Engineer: The target is MutT, listed as a DNA mismatch repair protein, and the sequence may cover just one domain.

Target: MAPTKACAIVLRQRDNATELLVFRHPLAGIQIVKGKIERGESSQAAALRELWEEAGIRATRVTADLGTWASPYEAQVWALHVCEVTGELPDTWTHRTADDGGLDFEFFWHPLPNAPTAEWHPVFAAAWRLLVARSPGPTAPASPAASSR

Starting minibinder, 69 residues: MTREEIEQRIAELNEIMAVLGKAQKKVLDDIARNGATRESEEKIEAVEKKQIEVYEMIIKLMKMLEKMQ

Here is the predicted structure of the unmutated complex.
């Protein structure tokens, strides 16, 4: 199935742990950057565009394709893309979206092994379980072939 | 719908979310104690689907309240 949403995954290493970029939506709880793939747009381009629109982040490229996910609600199919961001990002920031009404998204980092709290929108809590299973480890070694066995 | 009717429906849906949260905790505790099985994975996925559906209804109603000012 062709994906209809692109989910932009930004990871960092902090204190020997991988952390996931998330944000607090003022009405809908904690989420990961995600948006509709527009007509004529690749899912990779959509992920980078959504990072700019929702987070104010200039990402340079998609570095990993974690595949697709048929989400448990409305059978939306998400393309999951790890995105490289230029430079260091702050521990927290607020980005005002260009959407109607002007929404303030509060960005912060979630330690990837930690289960989501009740503040998370439940579709993203479900996506987190998938991300833990598919994400590269915190210290990916230079020997790539061993996992295929 | 009036503002009061919307607020009452949100309160009812939040009560359902609390019940689903207890169901989720029970399944996750079982998985932690006994390991994941096909049955427990199906249970957690069913709970997650219901949580998503109810939560989206709450968001829709909250957006209606914002528009009413």

Where does the binder sit?

Analyst: Its second helix lies across the target's loop residues Leu27, Ala28, Pro72, Tyr73 and His121, and a target helix bearing Pro122, Val123, Ala126 and Arg129. Nothing here is assayed; all structures and effects on binding are a model's predictions.

Engineer: What happens with methionine in place of the binder's Gln51, on that second helix?

Analyst: Computed binding goes down sharply. Gln51 rests against the target's Pro122, whereas the mutant cannot be placed reliably on the target. Methionine is similar in size, so the polar amide may matter.

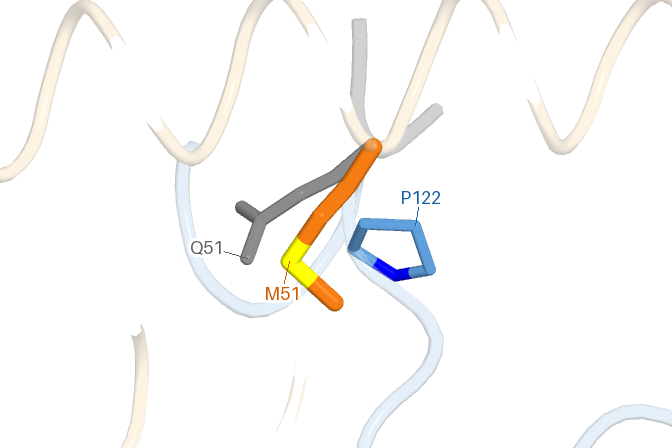
Methionine in place of Gln51 near target Pro122, with the old side chain gray, the new one orange and target residues blue. Each close-up shows one of several predicted models, with close polar atoms joined by dashes; some don't hold up in repeat predictions, and the text doesn't count them.

Engineer: And isoleucine in place of Glu48, a turn earlier?

Analyst: Computed binding holds about level, so the start remains the current lead. Glu48 touches the target's Ala126 and forms a salt bridge with its Arg129. Isoleucine loses the bridge, keeps Ala126 and reaches target Pro72, while binder Tyr55 gains a hydrogen bond to the backbone of target Glu119. The gains may offset the loss.

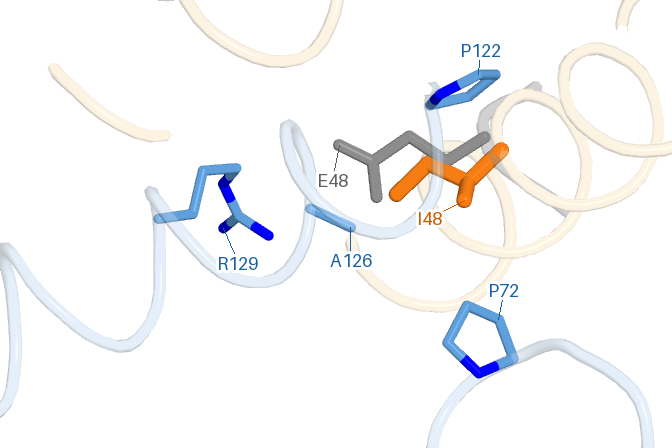
Isoleucine in place of Glu48, with target Pro72, Pro122, Ala126 and Arg129.

Engineer: What about glutamate in place of Arg33 on the first helix, with leucine in place of Ile44 on the second?

Analyst: Computed binding goes up, and this mutant becomes the current lead. Position 33 has no lasting target contact before or after, and position 44 only grazes the target's Arg129 either way. The contacts don't explain the gain, and neither mutation can be credited alone.

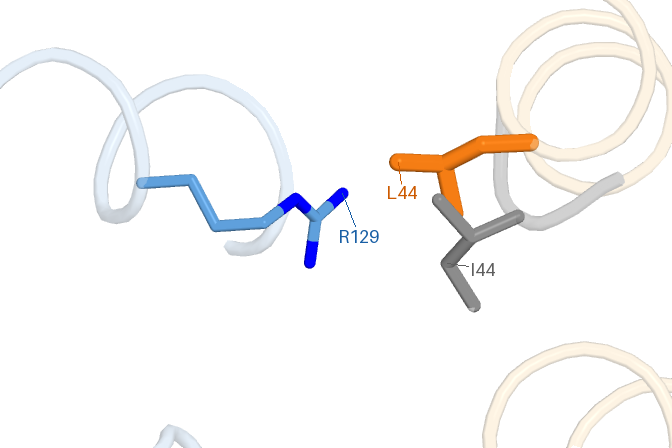
Leucine in place of Ile44, beside target Arg129.

Engineer: Now arginine in place of Leu44, plus proline in place of Tyr55?

Analyst: That sends computed binding far down, with no dependable placement. Leu44 only brushes the target, but Tyr55 lies against target Ala28, His121 and Pro122 and hydrogen-bonds to the Ala28 backbone. Proline removes that aromatic ring and tends to break helices, while arginine might repel the target's Arg129.

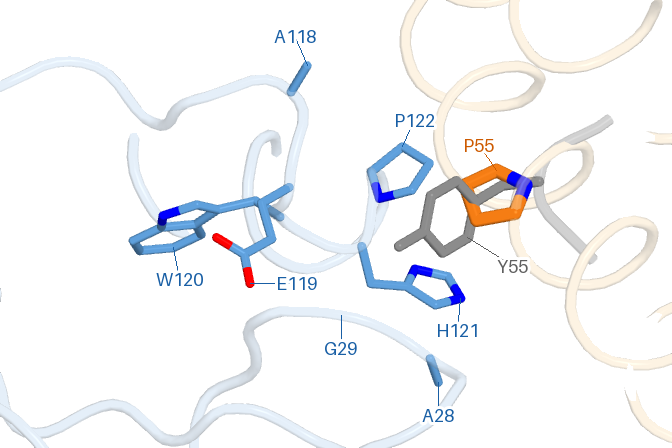
Proline in place of Tyr55, with target residues including Ala28, His121 and Pro122.

Engineer: How does aspartate in place of Glu48 fare?

Analyst: Computed binding goes down a long way. Glutamate's contact with target Ala126 and bridge to Arg129 give way to an uncertain arrangement. Aspartate keeps the charge but is one carbon shorter, which may cost too much contact in this design.

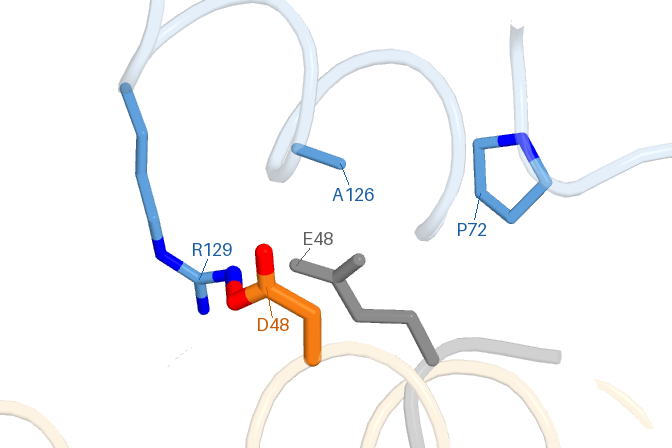
Aspartate in place of Glu48, with target Pro72, Ala126 and Arg129.

Engineer: Take serine in place of Glu48, together with tryptophan in place of Tyr55.

Analyst: Down goes computed binding, steeply, and the binder's position becomes unclear. Serine cannot form the salt bridge to target Arg129, and tryptophan may be too bulky where tyrosine meets target Ala28, His121 and Pro122. Either could be responsible.

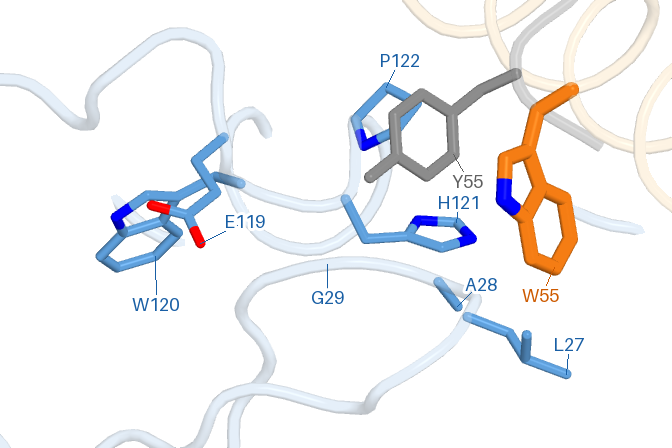
Tryptophan in place of Tyr55, with target residues including Leu27, Ala28, His121 and Pro122.

Engineer: What of leucine in place of Glu45 and phenylalanine in place of Tyr55, both on the second helix?

Analyst: Computed binding goes up greatly, and both mutations join the current lead. Glu45 hardly reaches the target's Pro72, but Leu45 settles against it, and binder Lys49 now does too. Phe55 gives up tyrosine's hydrogen bond yet keeps its contacts with target Ala28, His121 and Pro122. Better nonpolar cover of Pro72 is a plausible reason, though the two mutations' shares can't be separated.

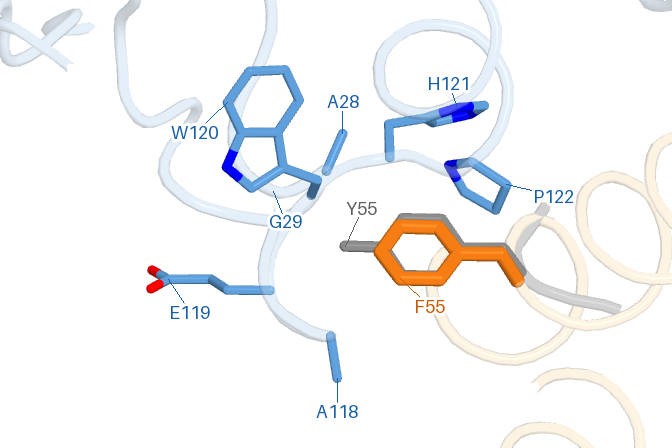
Phenylalanine in place of Tyr55, with target residues including Ala28, His121 and Pro122.

Engineer: From there, aspartate in place of Gln51?

Analyst: It takes computed binding far down. Glutamine leans on the target's Pro122, while the mutant finds no convincing position. A shorter, charged side chain probably suits that nonpolar ring poorly, though the methionine result suggests that being nonpolar isn't enough.

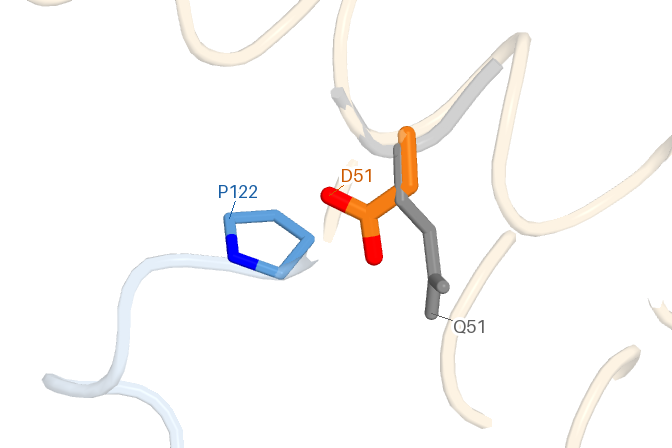
Aspartate in place of Gln51, beside target Pro122.

Engineer: And lysine in place of the binder's Leu28, with methionine in place of Glu56?

Analyst: Computed binding goes down heavily, leaving no trustworthy new contacts. In the current lead, Leu28 reaches from the first helix to target Arg129, and Glu56, on the second, touches target Tyr73 and hydrogen-bonds to His121. Lysine may repel the arginine, and methionine lacks glutamate's hydrogen-bonding oxygens.

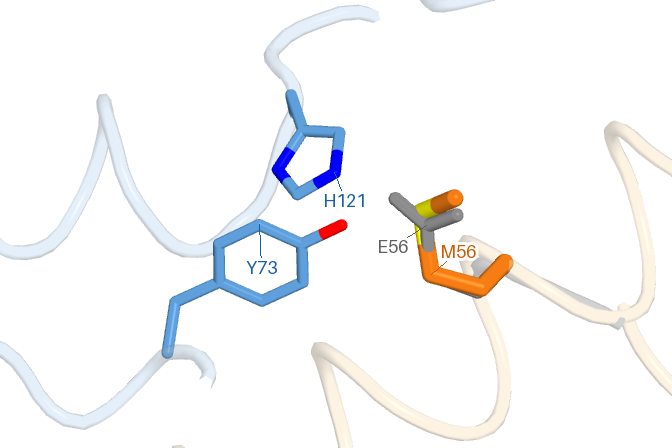
Methionine in place of Glu56, with target Tyr73 and His121.

Engineer: How about methionine in place of Phe55 and serine in place of Glu56?

Analyst: The pair drives computed binding far down, and the complex is uncertain. Methionine lacks the flat ring that meets target Ala28, His121 and Pro122, and serine is probably too short to reach Tyr73 and His121 as glutamate does. Their effects can't be told apart.

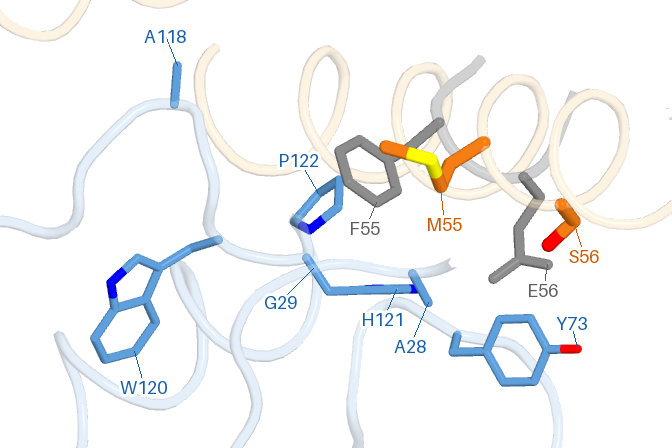
Methionine in place of Phe55 and serine in place of Glu56, with target residues including Ala28, Tyr73, His121 and Pro122.

Engineer: What does tryptophan in place of Leu28 do?

Analyst: Computed binding goes down markedly. Leucine fits against the target's Arg129, but with tryptophan the binder has no well-defined seat. The large ring may crowd either the interface or the binder's own helices.

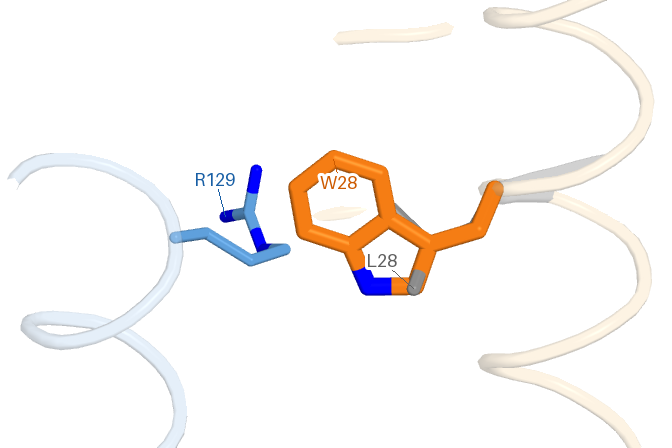
Tryptophan in place of Leu28, beside target Arg129.

Engineer: Consider leucine in place of Glu48 with glutamate in place of Gln51.

Analyst: Computed binding is far down, without a reliable arrangement to inspect. Glu48 in the current lead touches target Pro72 and Ala126 and bridges to Arg129, and leucine cannot make that bridge. Since isoleucine is tolerated there in the starting design, the new charge at 51, beside target Pro122, is a reasonable suspect, but it isn't isolated.

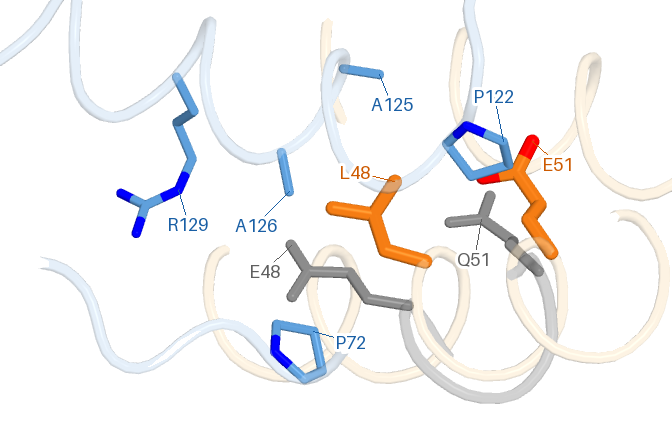
Leucine in place of Glu48 and glutamate in place of Gln51, with target residues including Pro72, Pro122, Ala126 and Arg129.

Engineer: On the first helix, glutamine in place of Met17?

Analyst: Computed binding is essentially unchanged, so the current lead keeps methionine. Both side chains merely skim the target's Pro122, which may be why the swap matters little. Binder Phe55 picks up a contact with target Trp120, to no evident benefit.

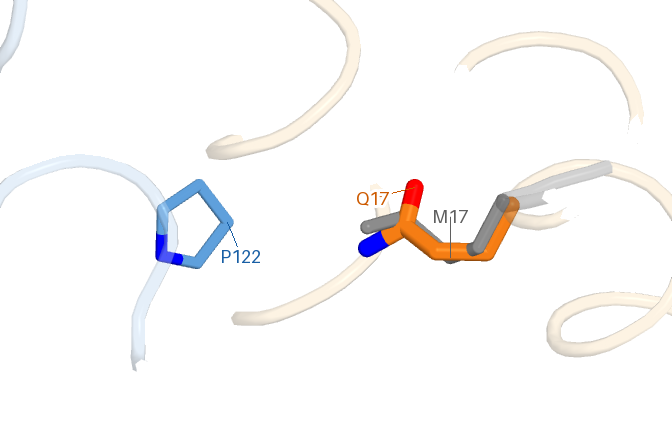
Glutamine in place of Met17, near target Pro122.

Engineer: And phenylalanine in place of Glu48, plus arginine in place of Lys49?

Analyst: Together they push computed binding a long way down. Both original residues touch the target's Pro72, and Glu48 also meets Ala126 and pairs with Arg129; the mutant's placement is doubtful. Added bulk, the lost negative charge, or both could account for it.

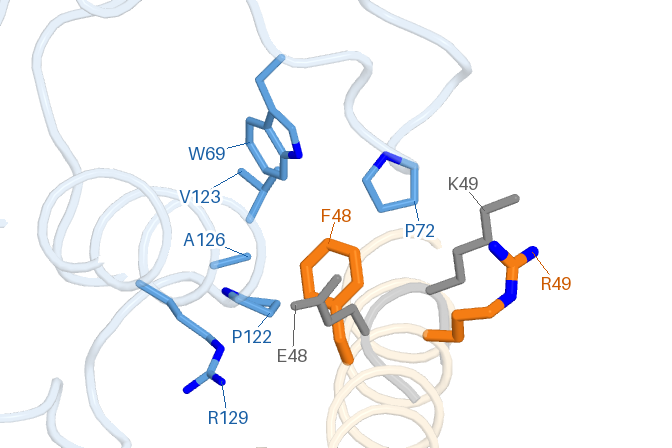
Phenylalanine in place of Glu48 and arginine in place of Lys49, with target residues including Pro72, Ala126 and Arg129.

Engineer: What about lysine in place of Leu28, paired with valine in place of Glu56?

Analyst: Computed binding goes down severely, and no credible complex emerges. Lysine would bring positive charge to where leucine meets target Arg129. Valine cannot keep glutamate's hydrogen bond to target His121, and it is less at home in a helix. Both may contribute.

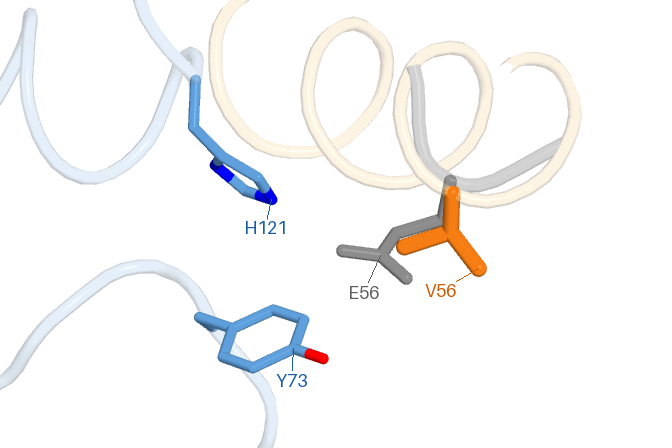
Valine in place of Glu56, with target Tyr73 and His121.

Engineer: What does aspartate in place of Glu48 do in the current lead?

Analyst: Here computed binding goes up, and the mutation is kept. Aspartate retains the contact with target Pro72 and the salt bridge to Arg129 but loses Ala126, which doesn't itself explain a gain. The earlier design, where this mutation does so poorly, lacks Leu45 and Phe55. Perhaps they seat the helix so that the shorter acid fits.

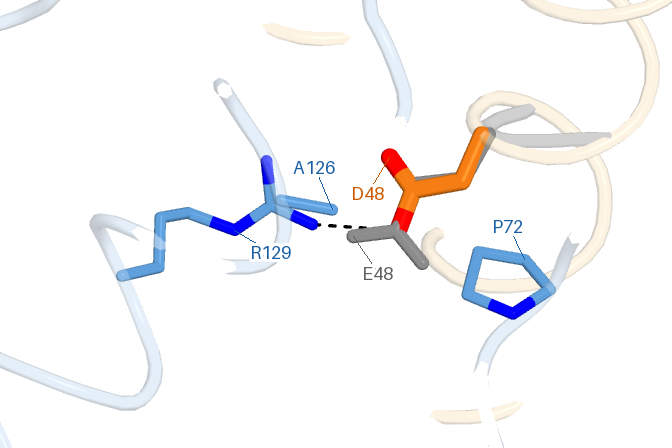
Aspartate in place of Glu48, with target Pro72, Ala126 and Arg129.

Engineer: Then arginine in place of Lys49, with methionine in place of Glu56?

Analyst: Computed binding goes down, so neither is kept. Arginine touches the target's Pro72 as lysine does. Methionine loses the hydrogen bond to target His121 and only brushes that residue and Tyr73. This points toward position 56, without clearing the arginine.

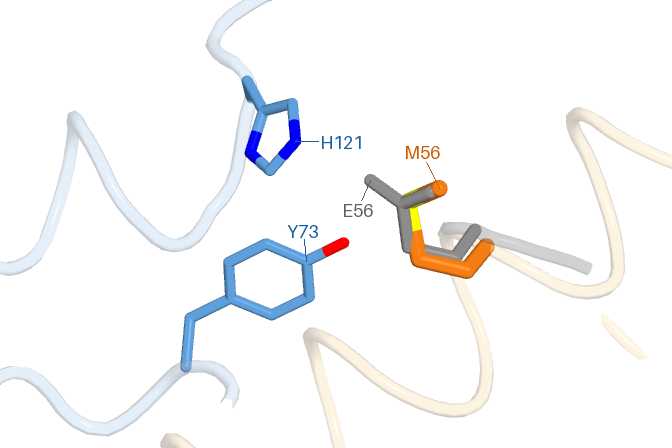
Methionine in place of Glu56, with target Tyr73 and His121.

Engineer: And valine in place of Glu66, near the end of the second helix?

Analyst: Computed binding goes up, making this mutant the current lead. Glutamate scarcely meets the target's Leu27, whereas valine nestles against it. A nonpolar side chain likely suits that leucine better, extending the patch formed by binder Met62.

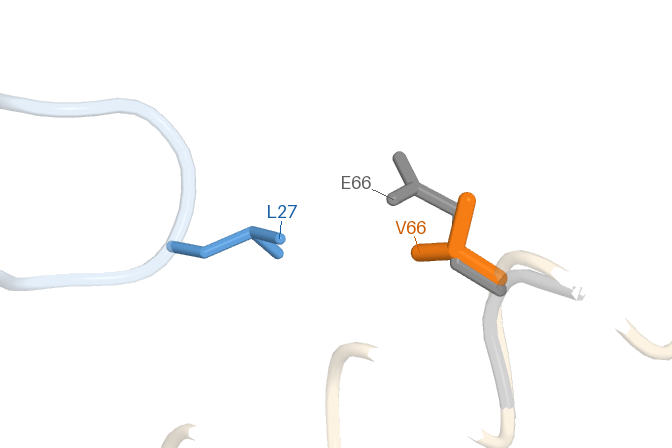
Valine in place of Glu66, beside target Leu27.

Engineer: Which design comes out best overall?

Analyst: That one, with computed binding far above the start. It carries Glu33, Leu44, Leu45, Asp48, Phe55 and Val66.

Its sequence: MTREEIEQRIAELNEIMAVLGKAQKKVLDDIAENGATRESEEKLLAVDKKQIEVFEMIIKLMKMLVKMQ

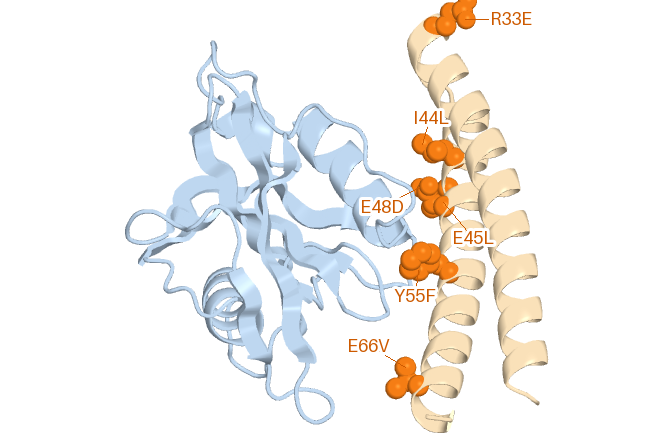
The whole final complex, with the target pale blue, the binder pale orange and side chains that differ from the start as orange spheres.

Engineer: So what does this target want from a binder?

Analyst: The predictions favor a largely nonpolar helix face with a few specific polar residues. In the confidently modelled final complex, binder Ile52, which is never varied, sits centrally against target Pro72, Tyr73, His121, Pro122 and Val123. Phe55 lays an aromatic ring against target Ala28, His121 and Pro122, with no need for a hydroxyl. Leu45 and Lys49 cover the target's Pro72, Ile59 meets its Ala28, and Met62 and Val66 cover its Leu27.

Among polar residues, they favor glutamine at 51 beside target Pro122 and glutamate at 56 for the hydrogen bond to His121. The target's Arg129 is met by leucines at 28 and 44 and an acid at 48. The preferred length of that acid depends on the rest of the binder, and isoleucine does about as well as glutamate in the starting design.

They disfavor methionine or aspartate at 51 and tryptophan at 28. On the weaker evidence of paired mutations, they also argue against lysine at 28, against proline, tryptophan or methionine at 55, and against giving up the glutamate at 56.